The starting design is a 66-residue helical minibinder that lays its first and third helices against an Apea-like HEPN domain-containing protein from Xanthomonadaceae, possibly just one domain of that protein.

Target sequence: MNVEHHTALKLLMAFSRIEFALKQIPEFVNGAVGNTPDTQWSAFYVHVRWNIQSQLNQEDKDLLLGTGPNDPPPMKMQVSAQHRIEFVDAPLGNGPEGDRLIDAARRVRNNLVHGGKEHARQQRYPGHDDRLARAAINVMFLAMASHPEVSQLAFYD

Starting binder sequence: MSEKEKLLKETVKVIIKFDGVSKEKGEKAYERFLEYLKENGISIDEPASYLLDIFMDILEEVQKEN

The predicted pose of the binder on its target:
Amino acid sequence: MNVEHHTALKLLMAFSRIEFALKQIPEFVNGAVGNTPDTQWSAFYVHVRWNIQSQLNQEDKDLLLGTGPNDPPPMKMQVSAQHRIEFVDAPLGNGPEGDRLIDAARRVRNNLVHGGKEHARQQRYPGHDDRLARAAINVMFLAMASHPEVSQLAFYD
Amino acid sequence: MSEKEKLLKETVKVIIKFDGVSKEKGEKAYERFLEYLKENGISIDEPASYLLDIFMDILEEVQKEN
């Protein structure tokens, strides 16, 4: 992705804050005692999907969900047949729109963090990737605000 | 206050905390944000993410002030 540094940092920090909060809530964390915790995103989606769906503007939704074959959603990072990282076009599934919007925002963060380019999808126009990152940031802010305990823990004293 | 206005306000609080802005500057930015909406005829019923983009721009300007 070709994103301004301060926007990239903001996206990464928003995800860092929300995942830290989620890992502190038993409903939203996976892991055995003594092991590295993992975030249970699907449990969190139940609490926030309606607010994300209802309050994200249409431009941000179109960026995140994609509008067709020439404007697909963010690429999925996966393990290839050669056991290497690859980025592929993949649908966001058939779940609720709010869940798909969060899944898309998580793909944006993964693509930024892991140096994943949407290489087969060059930046469609100047500033596209910045707008995509801003849309993902908005999803994270709305998600944090939609759950009082997550909001509190994301900004621990 | 509507559920939408409530969510907008909570999200503004999240952004203020996220940016590490003082309560005073955060409140100043929110007041200017409401004035901007009124002056430009922008409804509080617009999608929150659109309104929040406006708020974040105003918050950035307030942070540059001493």

All structures and binding effects described here come from computational prediction, not from experiments.

Along binder helix 1, Leu7, Thr11, Val14 and Ile15 cover a largely hydrophobic stretch of the target that includes Phe141, Leu142, Met144, Ala145 and Phe155. Farther along, binder Phe18 nestles among target Lys10, Met13, Ala14, Arg17, Phe141 and Phe155. Helix 3 makes the more polar contacts: binder Ala48 and Ser49 hydrogen-bond to target Gln55, and Ser49 also to Asn57. This design is the first template, meaning the best design so far, on which each new variant is built.

The first variant is Asp53Tyr, in helix 3, and predicted binding is stronger. The aspartate hydrogen-bonds to target Asn138 but sits close to the like charge of target Asp60. Tyrosine hydrogen-bonds to both and rests against them, while binder Leu52 gains contact with target Leu142. Exchanging a repulsive charge for a neutral hydrogen-bond donor probably explains the gain. This variant becomes the template.

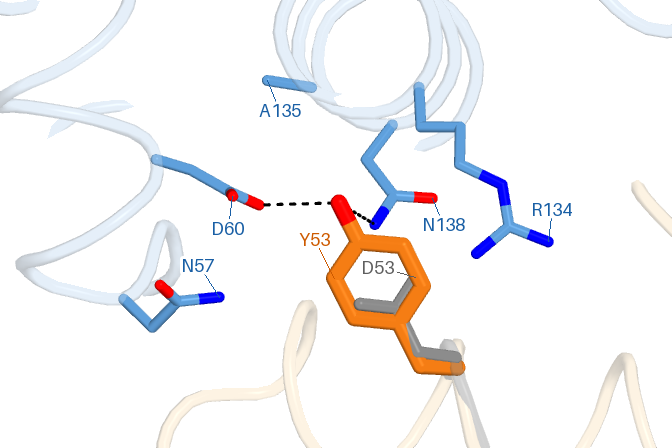
Asp53Tyr near target Asp60 and Asn138, with the old side chain in gray, the new one in orange and target residues in blue. Only one of the repeated predictions is pictured each time, with dashes for its possible hydrogen bonds; a bond that most other predictions lack is treated as absent in the text.

With Ser49Gly/Tyr50Trp, computed binding goes down sharply. Serine hydrogen-bonds to target Gln55 and Asn57 and touches Leu56 and Asn138, whereas glycine only grazes Asn57. Binder Ala48 also loses one of its bonds to Gln55. The tryptophan reaches target Glu59, and binder Tyr53 meets Arg134, evidently without compensating. Loss of the serine network is the likely cause, though the substitutions are not separated.

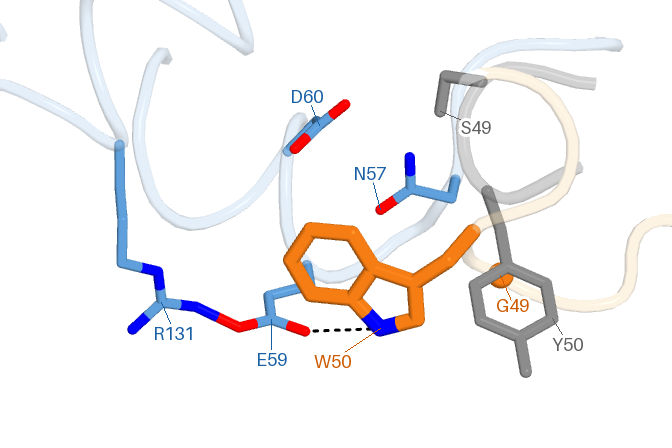
Ser49Gly/Tyr50Trp near target Asn57, Glu59, Asp60 and Arg131, with the old binder laid onto the new pose.

Ile15Phe/Ala48Arg is a far poorer predicted binder. It cannot be placed reliably on the target, so there are no new contacts to read. In the template, Ile15 leans against target Phe141 and Ala48 lies tight against Gln55. Both replacements are larger, and either might crowd the interface.

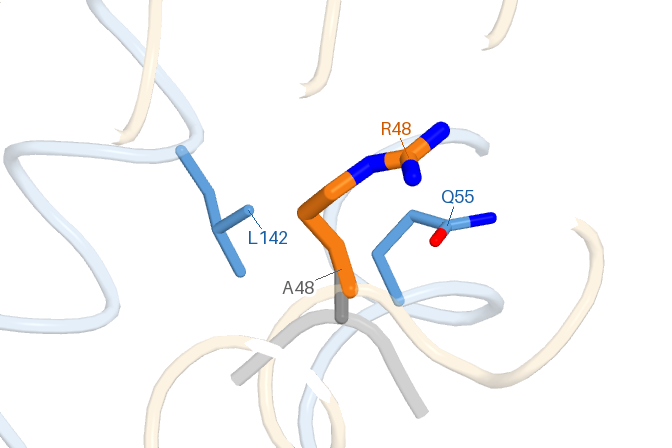
The Ala48Arg substitution beside target Gln55 and Leu142.

Tyr50Leu, near the start of helix 3, is predicted to diminish binding. The tyrosine only brushes target Asn57, and leucine actually makes fuller contact with it. The contacts do not explain the decline, although a purely hydrophobic side chain has little to offer a polar amide. Tyr50 stays.

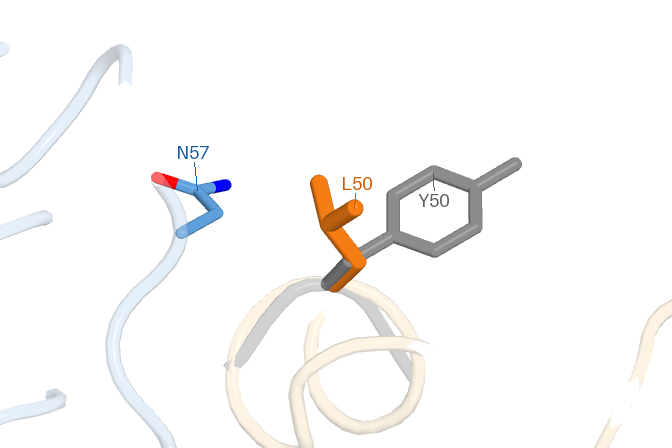
Tyr50Leu next to target Asn57.

For Leu7His/Pro47Leu, predicted binding is much weaker, and no dependable binding arrangement emerges. Leu7 normally lies against target Asn51, Gln55 and Ala145, and Pro47, in the loop before helix 3, against Asn57. Histidine may be too polar for its site, or losing proline may loosen the approach to the helix. The pair cannot tell us which.

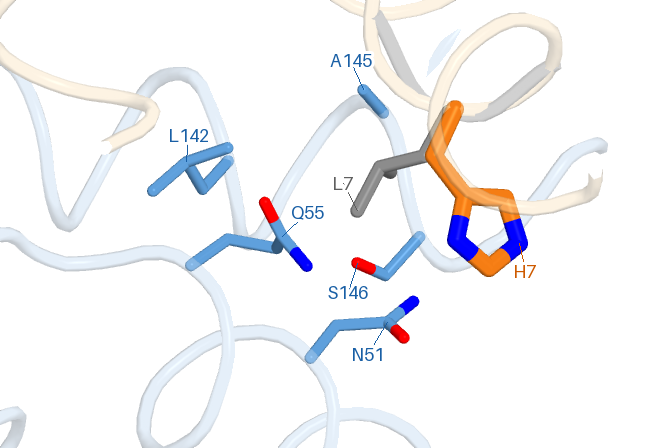
Leu7His among target Asn51, Gln55, Leu142, Ala145 and Ser146, with the variant laid onto the earlier design's pose.

With Leu7Phe/Thr11Leu, on adjacent turns of helix 1, the modelled interface improves. Phe7 keeps the leucine's partners and extends to target Leu142 and Ser146. Leu11 meets the same target Phe141, Leu142 and Ala145 as the threonine, but with a larger, wholly nonpolar side chain. Binder Leu52 lets go of Leu142, and Tyr53 sits less snugly against Asn138. Fuller coverage of the hydrophobic patch is a reasonable explanation, though neither substitution can be credited alone. Both join Tyr53 in the new template.

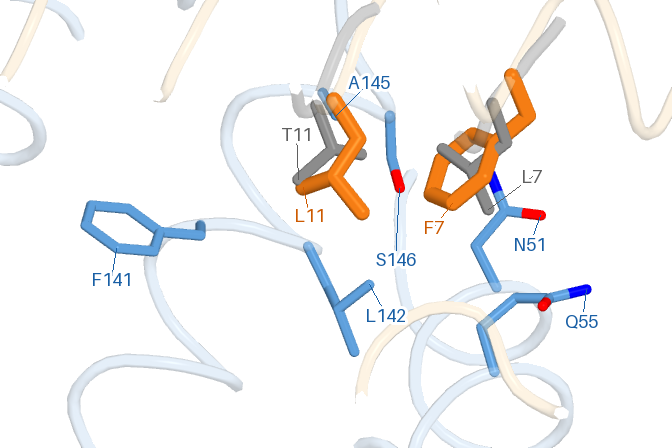
Leu7Phe/Thr11Leu against target Asn51, Gln55, Phe141, Leu142, Ala145 and Ser146.

Phe18Val makes computed binding go down steeply. Valine still touches target Met13, Phe141 and Phe155, but falls short of Lys10, Ala14 and Arg17. Elsewhere, binder Glu10 picks up target Ala145 and a hydrogen bond to Ser151, Val14 reaches Phe141, and Phe7 loses Asn51. As a lone substitution, this is good evidence that the site needs the reach and broad face of the ring.

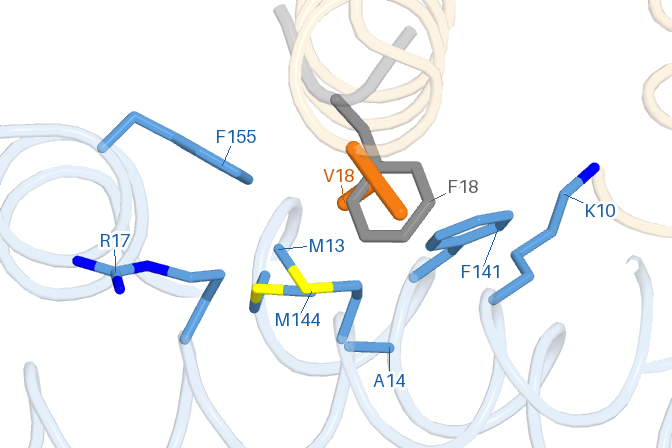
Phe18Val amid target Lys10, Met13, Ala14, Arg17, Phe141, Met144 and Phe155.

Ser49Gln/Tyr53Glu causes the modelled interface to deteriorate badly. Glutamine keeps several of the serine's contacts and adds a hydrogen bond to target Asp60, but gives up the bond to the Asn57 side chain. Glutamate loses the tyrosine's bonds to target Asp60 and Asn138 and merely skims Asn57. Binder Ala48 also loses its backbone pairing with Gln55, and Pro47 its contact with Asn57. The longer side chain at 49 may disturb the close fit, and an acid at 53 is probably unwelcome near Asp60.

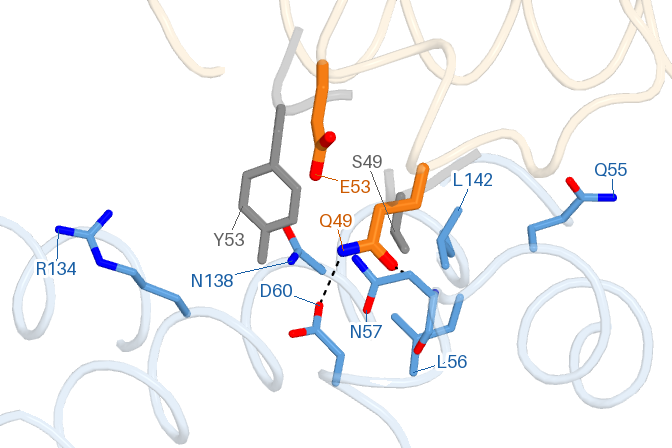
Ser49Gln/Tyr53Glu near target Gln55, Leu56, Asn57, Asp60 and Asn138.

Phe18Val/Tyr53Asn is predicted to diminish binding greatly. Val18 now reaches only target Phe141 and Phe155. Asparagine can donate hydrogen bonds but seems too short to replace the tyrosine's, making only glancing contact with target Asn57 and Asn138. Since Phe18Val is very costly by itself, the share due to Asn53 is unknown.

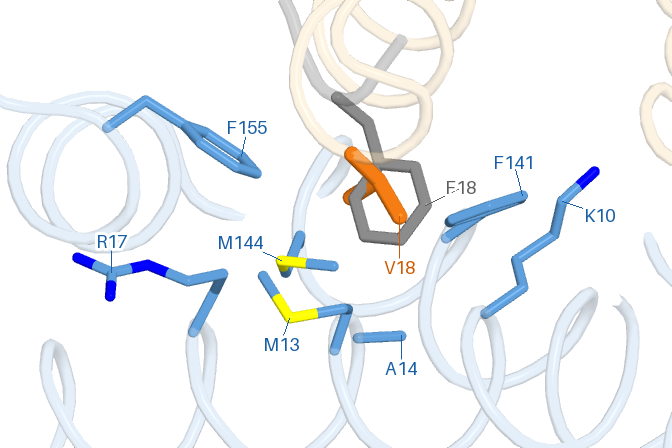
The Phe18Val substitution with target Lys10, Met13, Ala14, Arg17, Phe141, Met144 and Phe155.

Glu60Asp, farther down binder helix 3, leaves predicted binding essentially unchanged. Neither acid makes lasting contact with the target. Binder Tyr53 loses its hydrogen bond to the target's own Asp60 in this model, which suggests that this bond alone is not decisive. The template keeps Glu60.

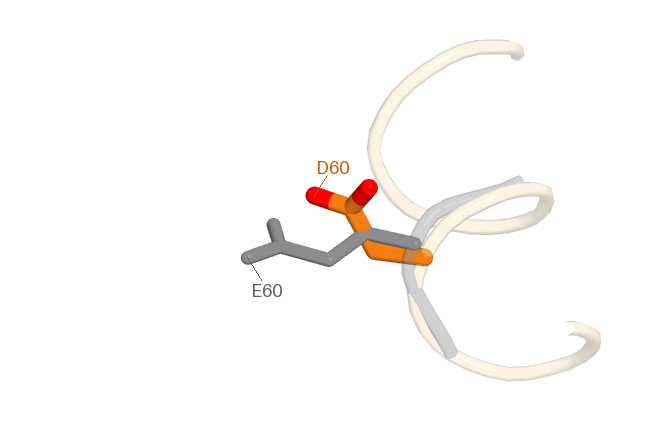
Binder Glu60Asp, with no target residue close enough to be drawn.

Ala48Lys gives a much poorer predicted binder. Position 48 keeps its backbone hydrogen bonds and contact with target Gln55, but binder Lys4 loses both its hydrogen bond and its packing with that glutamine. A long, positive side chain may crowd or repel Lys4. Intact backbone bonds are evidently not enough here, and the result suggests that Ala48Arg could have contributed to the earlier loss.

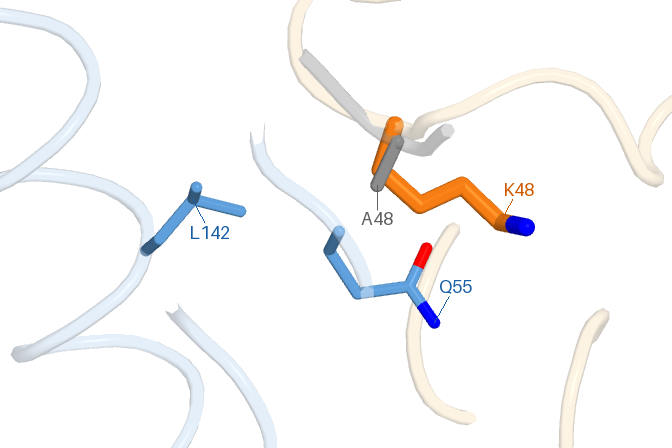
Ala48Lys beside target Gln55 and Leu142.

On introducing Leu11Tyr/Ala48Leu, computed binding falls a long way, and the binder finds no trustworthy position. Tyrosine may be too bulky or polar for the space Leu11 fills against target Phe141, Leu142 and Ala145. Leucine at 48 adds bulk beside Gln55 without any charge, which would fit a size limit there, but the accompanying substitution prevents a firm conclusion.

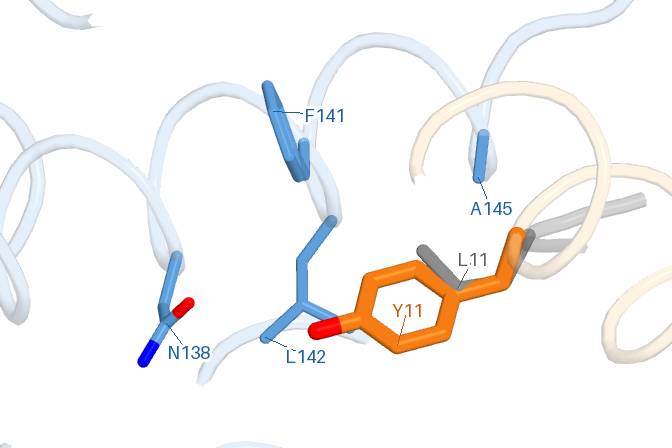
Leu11Tyr facing target Asn138, Phe141, Leu142 and Ala145.

Glu10Ile, in binder helix 1, makes little difference to computed binding. Isoleucine settles against target Ala145, which the glutamate scarcely reaches, while binder Phe7 loses contact with Asn51. The position appears to lie at the rim of the interface, where extra hydrophobic contact earns little. The substitution is not kept.

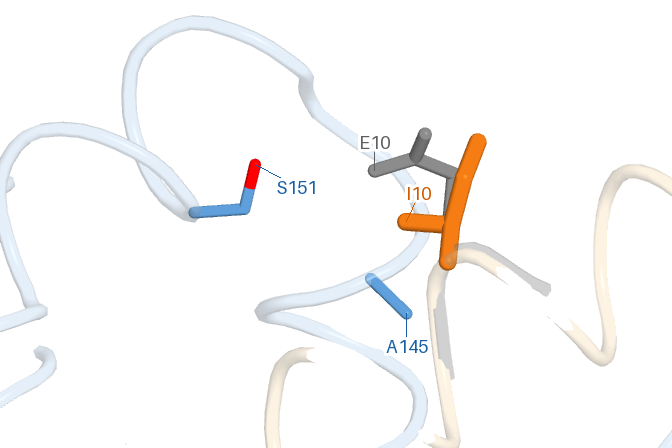
Binder Glu10Ile near target Ala145 and Ser151.

With Glu31Lys, the modelled interface is about as good as the template's. This helix 2 position has no persistent target contact with either side chain, which is presumably why reversing its charge is tolerated. The template stands.

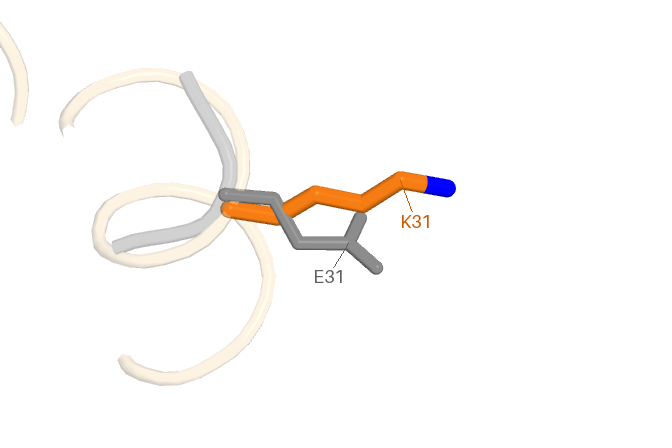
Binder Glu31Lys, with no target residue near enough to show.

Leu34Lys/Glu60Asp holds predicted binding roughly level. Binder positions 34, in helix 2, and 60, in helix 3, do not engage the target before or after the change. Neither substitution is carried forward.

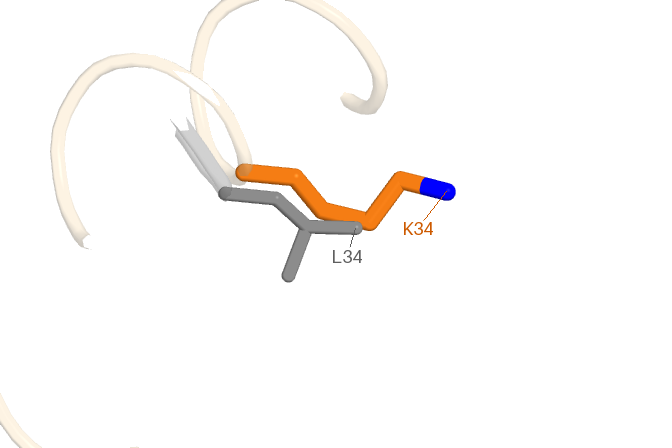
The binder's Leu34Lys substitution, with no target residue within drawing range.

Val14Ile, in helix 1, is about as good a predicted binder as the template. Isoleucine retains target Met144, Ala145 and Phe155 and adds Phe141. Binder Glu10 gains contact with Ala145 and a hydrogen bond to Ser151, and binder Asp19 forms a salt bridge with target Lys10. The extra contacts bring no clear benefit, perhaps because valine already fills the site adequately and the polar pairs lie at its edge. Val14 remains.

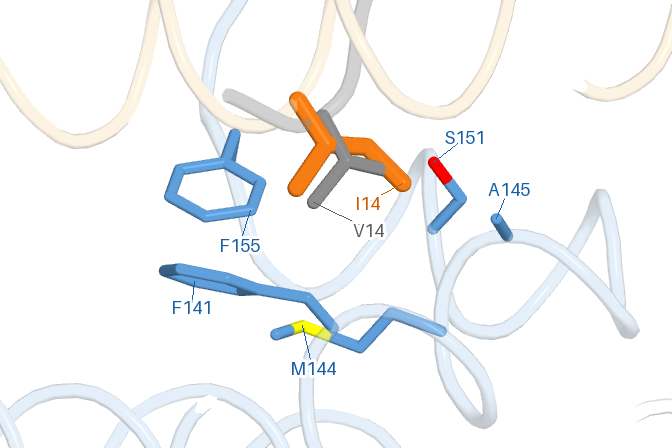
Binder Val14Ile against target Phe141, Met144, Ala145, Ser151 and Phe155.

For Asp19Glu/Ala48Lys, the modelled interface deteriorates severely. Glu19, in helix 1, makes a salt bridge to target Lys10 that the template's aspartate lacks. Lys48 still pairs with the backbone of target Gln55, but binder Lys4 again loses its hold on that residue, and Phe18 loses target Arg17. Ala48Lys alone produces a large drop, so it is the probable cause, and the salt bridge does not rescue it.

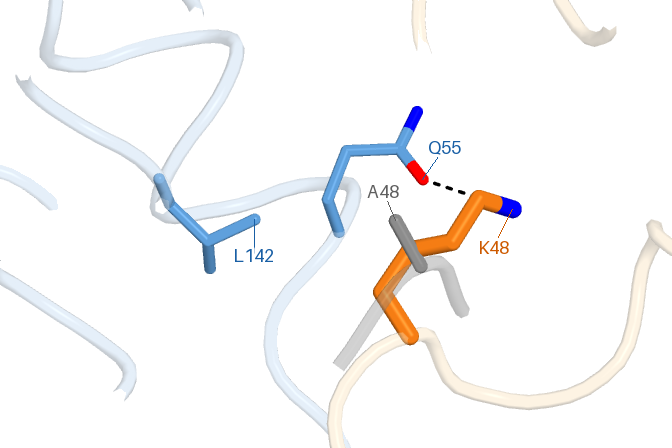
The Ala48Lys substitution next to target Gln55 and Leu142.

The best design overall is therefore Leu7Phe/Thr11Leu/Asp53Tyr. Its predicted binding is much stronger than that of the starting design, and its interface is modelled with confidence.

Final binder sequence: MSEKEKFLKELVKVIIKFDGVSKEKGEKAYERFLEYLKENGISIDEPASYLLYIFMDILEEVQKEN

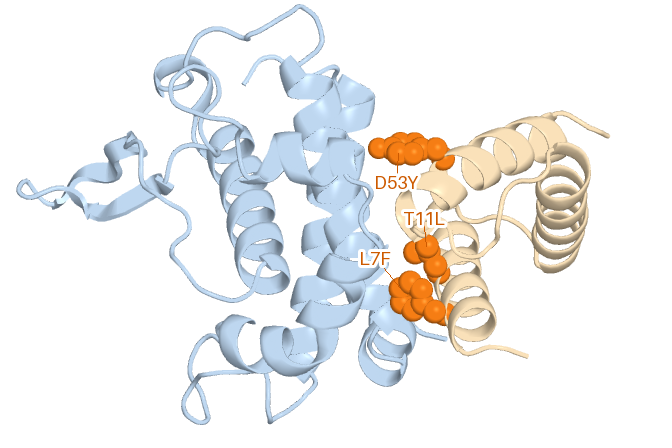
The whole final complex, with the target in pale blue, the binder in pale orange and side chains that differ from the start as orange spheres.

For this target, the predictions favor a hydrophobic face on helix 1 paired with a close-fitting, hydrogen-bonded start to helix 3. Binder Phe7 and Leu11 together suit the patch around target Phe141, Leu142 and Ala145, supported by Ile15 and by valine or isoleucine at 14. Position 18 favors a large aromatic side chain spanning the site between target Lys10, Arg17 and Phe155, and shrinking it to valine is costly. At the edges, binder Lys17 forms a salt bridge with target Asp157, and Lys4 hydrogen-bonds to Gln55.

Around target Gln55 and Asn57, the models prefer binder Pro47, a small alanine at 48, serine at 49 and tyrosine over leucine at 50, although the evidence for 47 and 49 comes only from paired substitutions. Position 53 does best with tyrosine, a long, neutral donor facing target Asp60 and Asn138. The changes to avoid are an acid at 53 and lysine, or probably any bulky residue, at 48. The substitutions tried at binder positions 10, 31, 34 and 60 are tolerated but offer no predicted gain.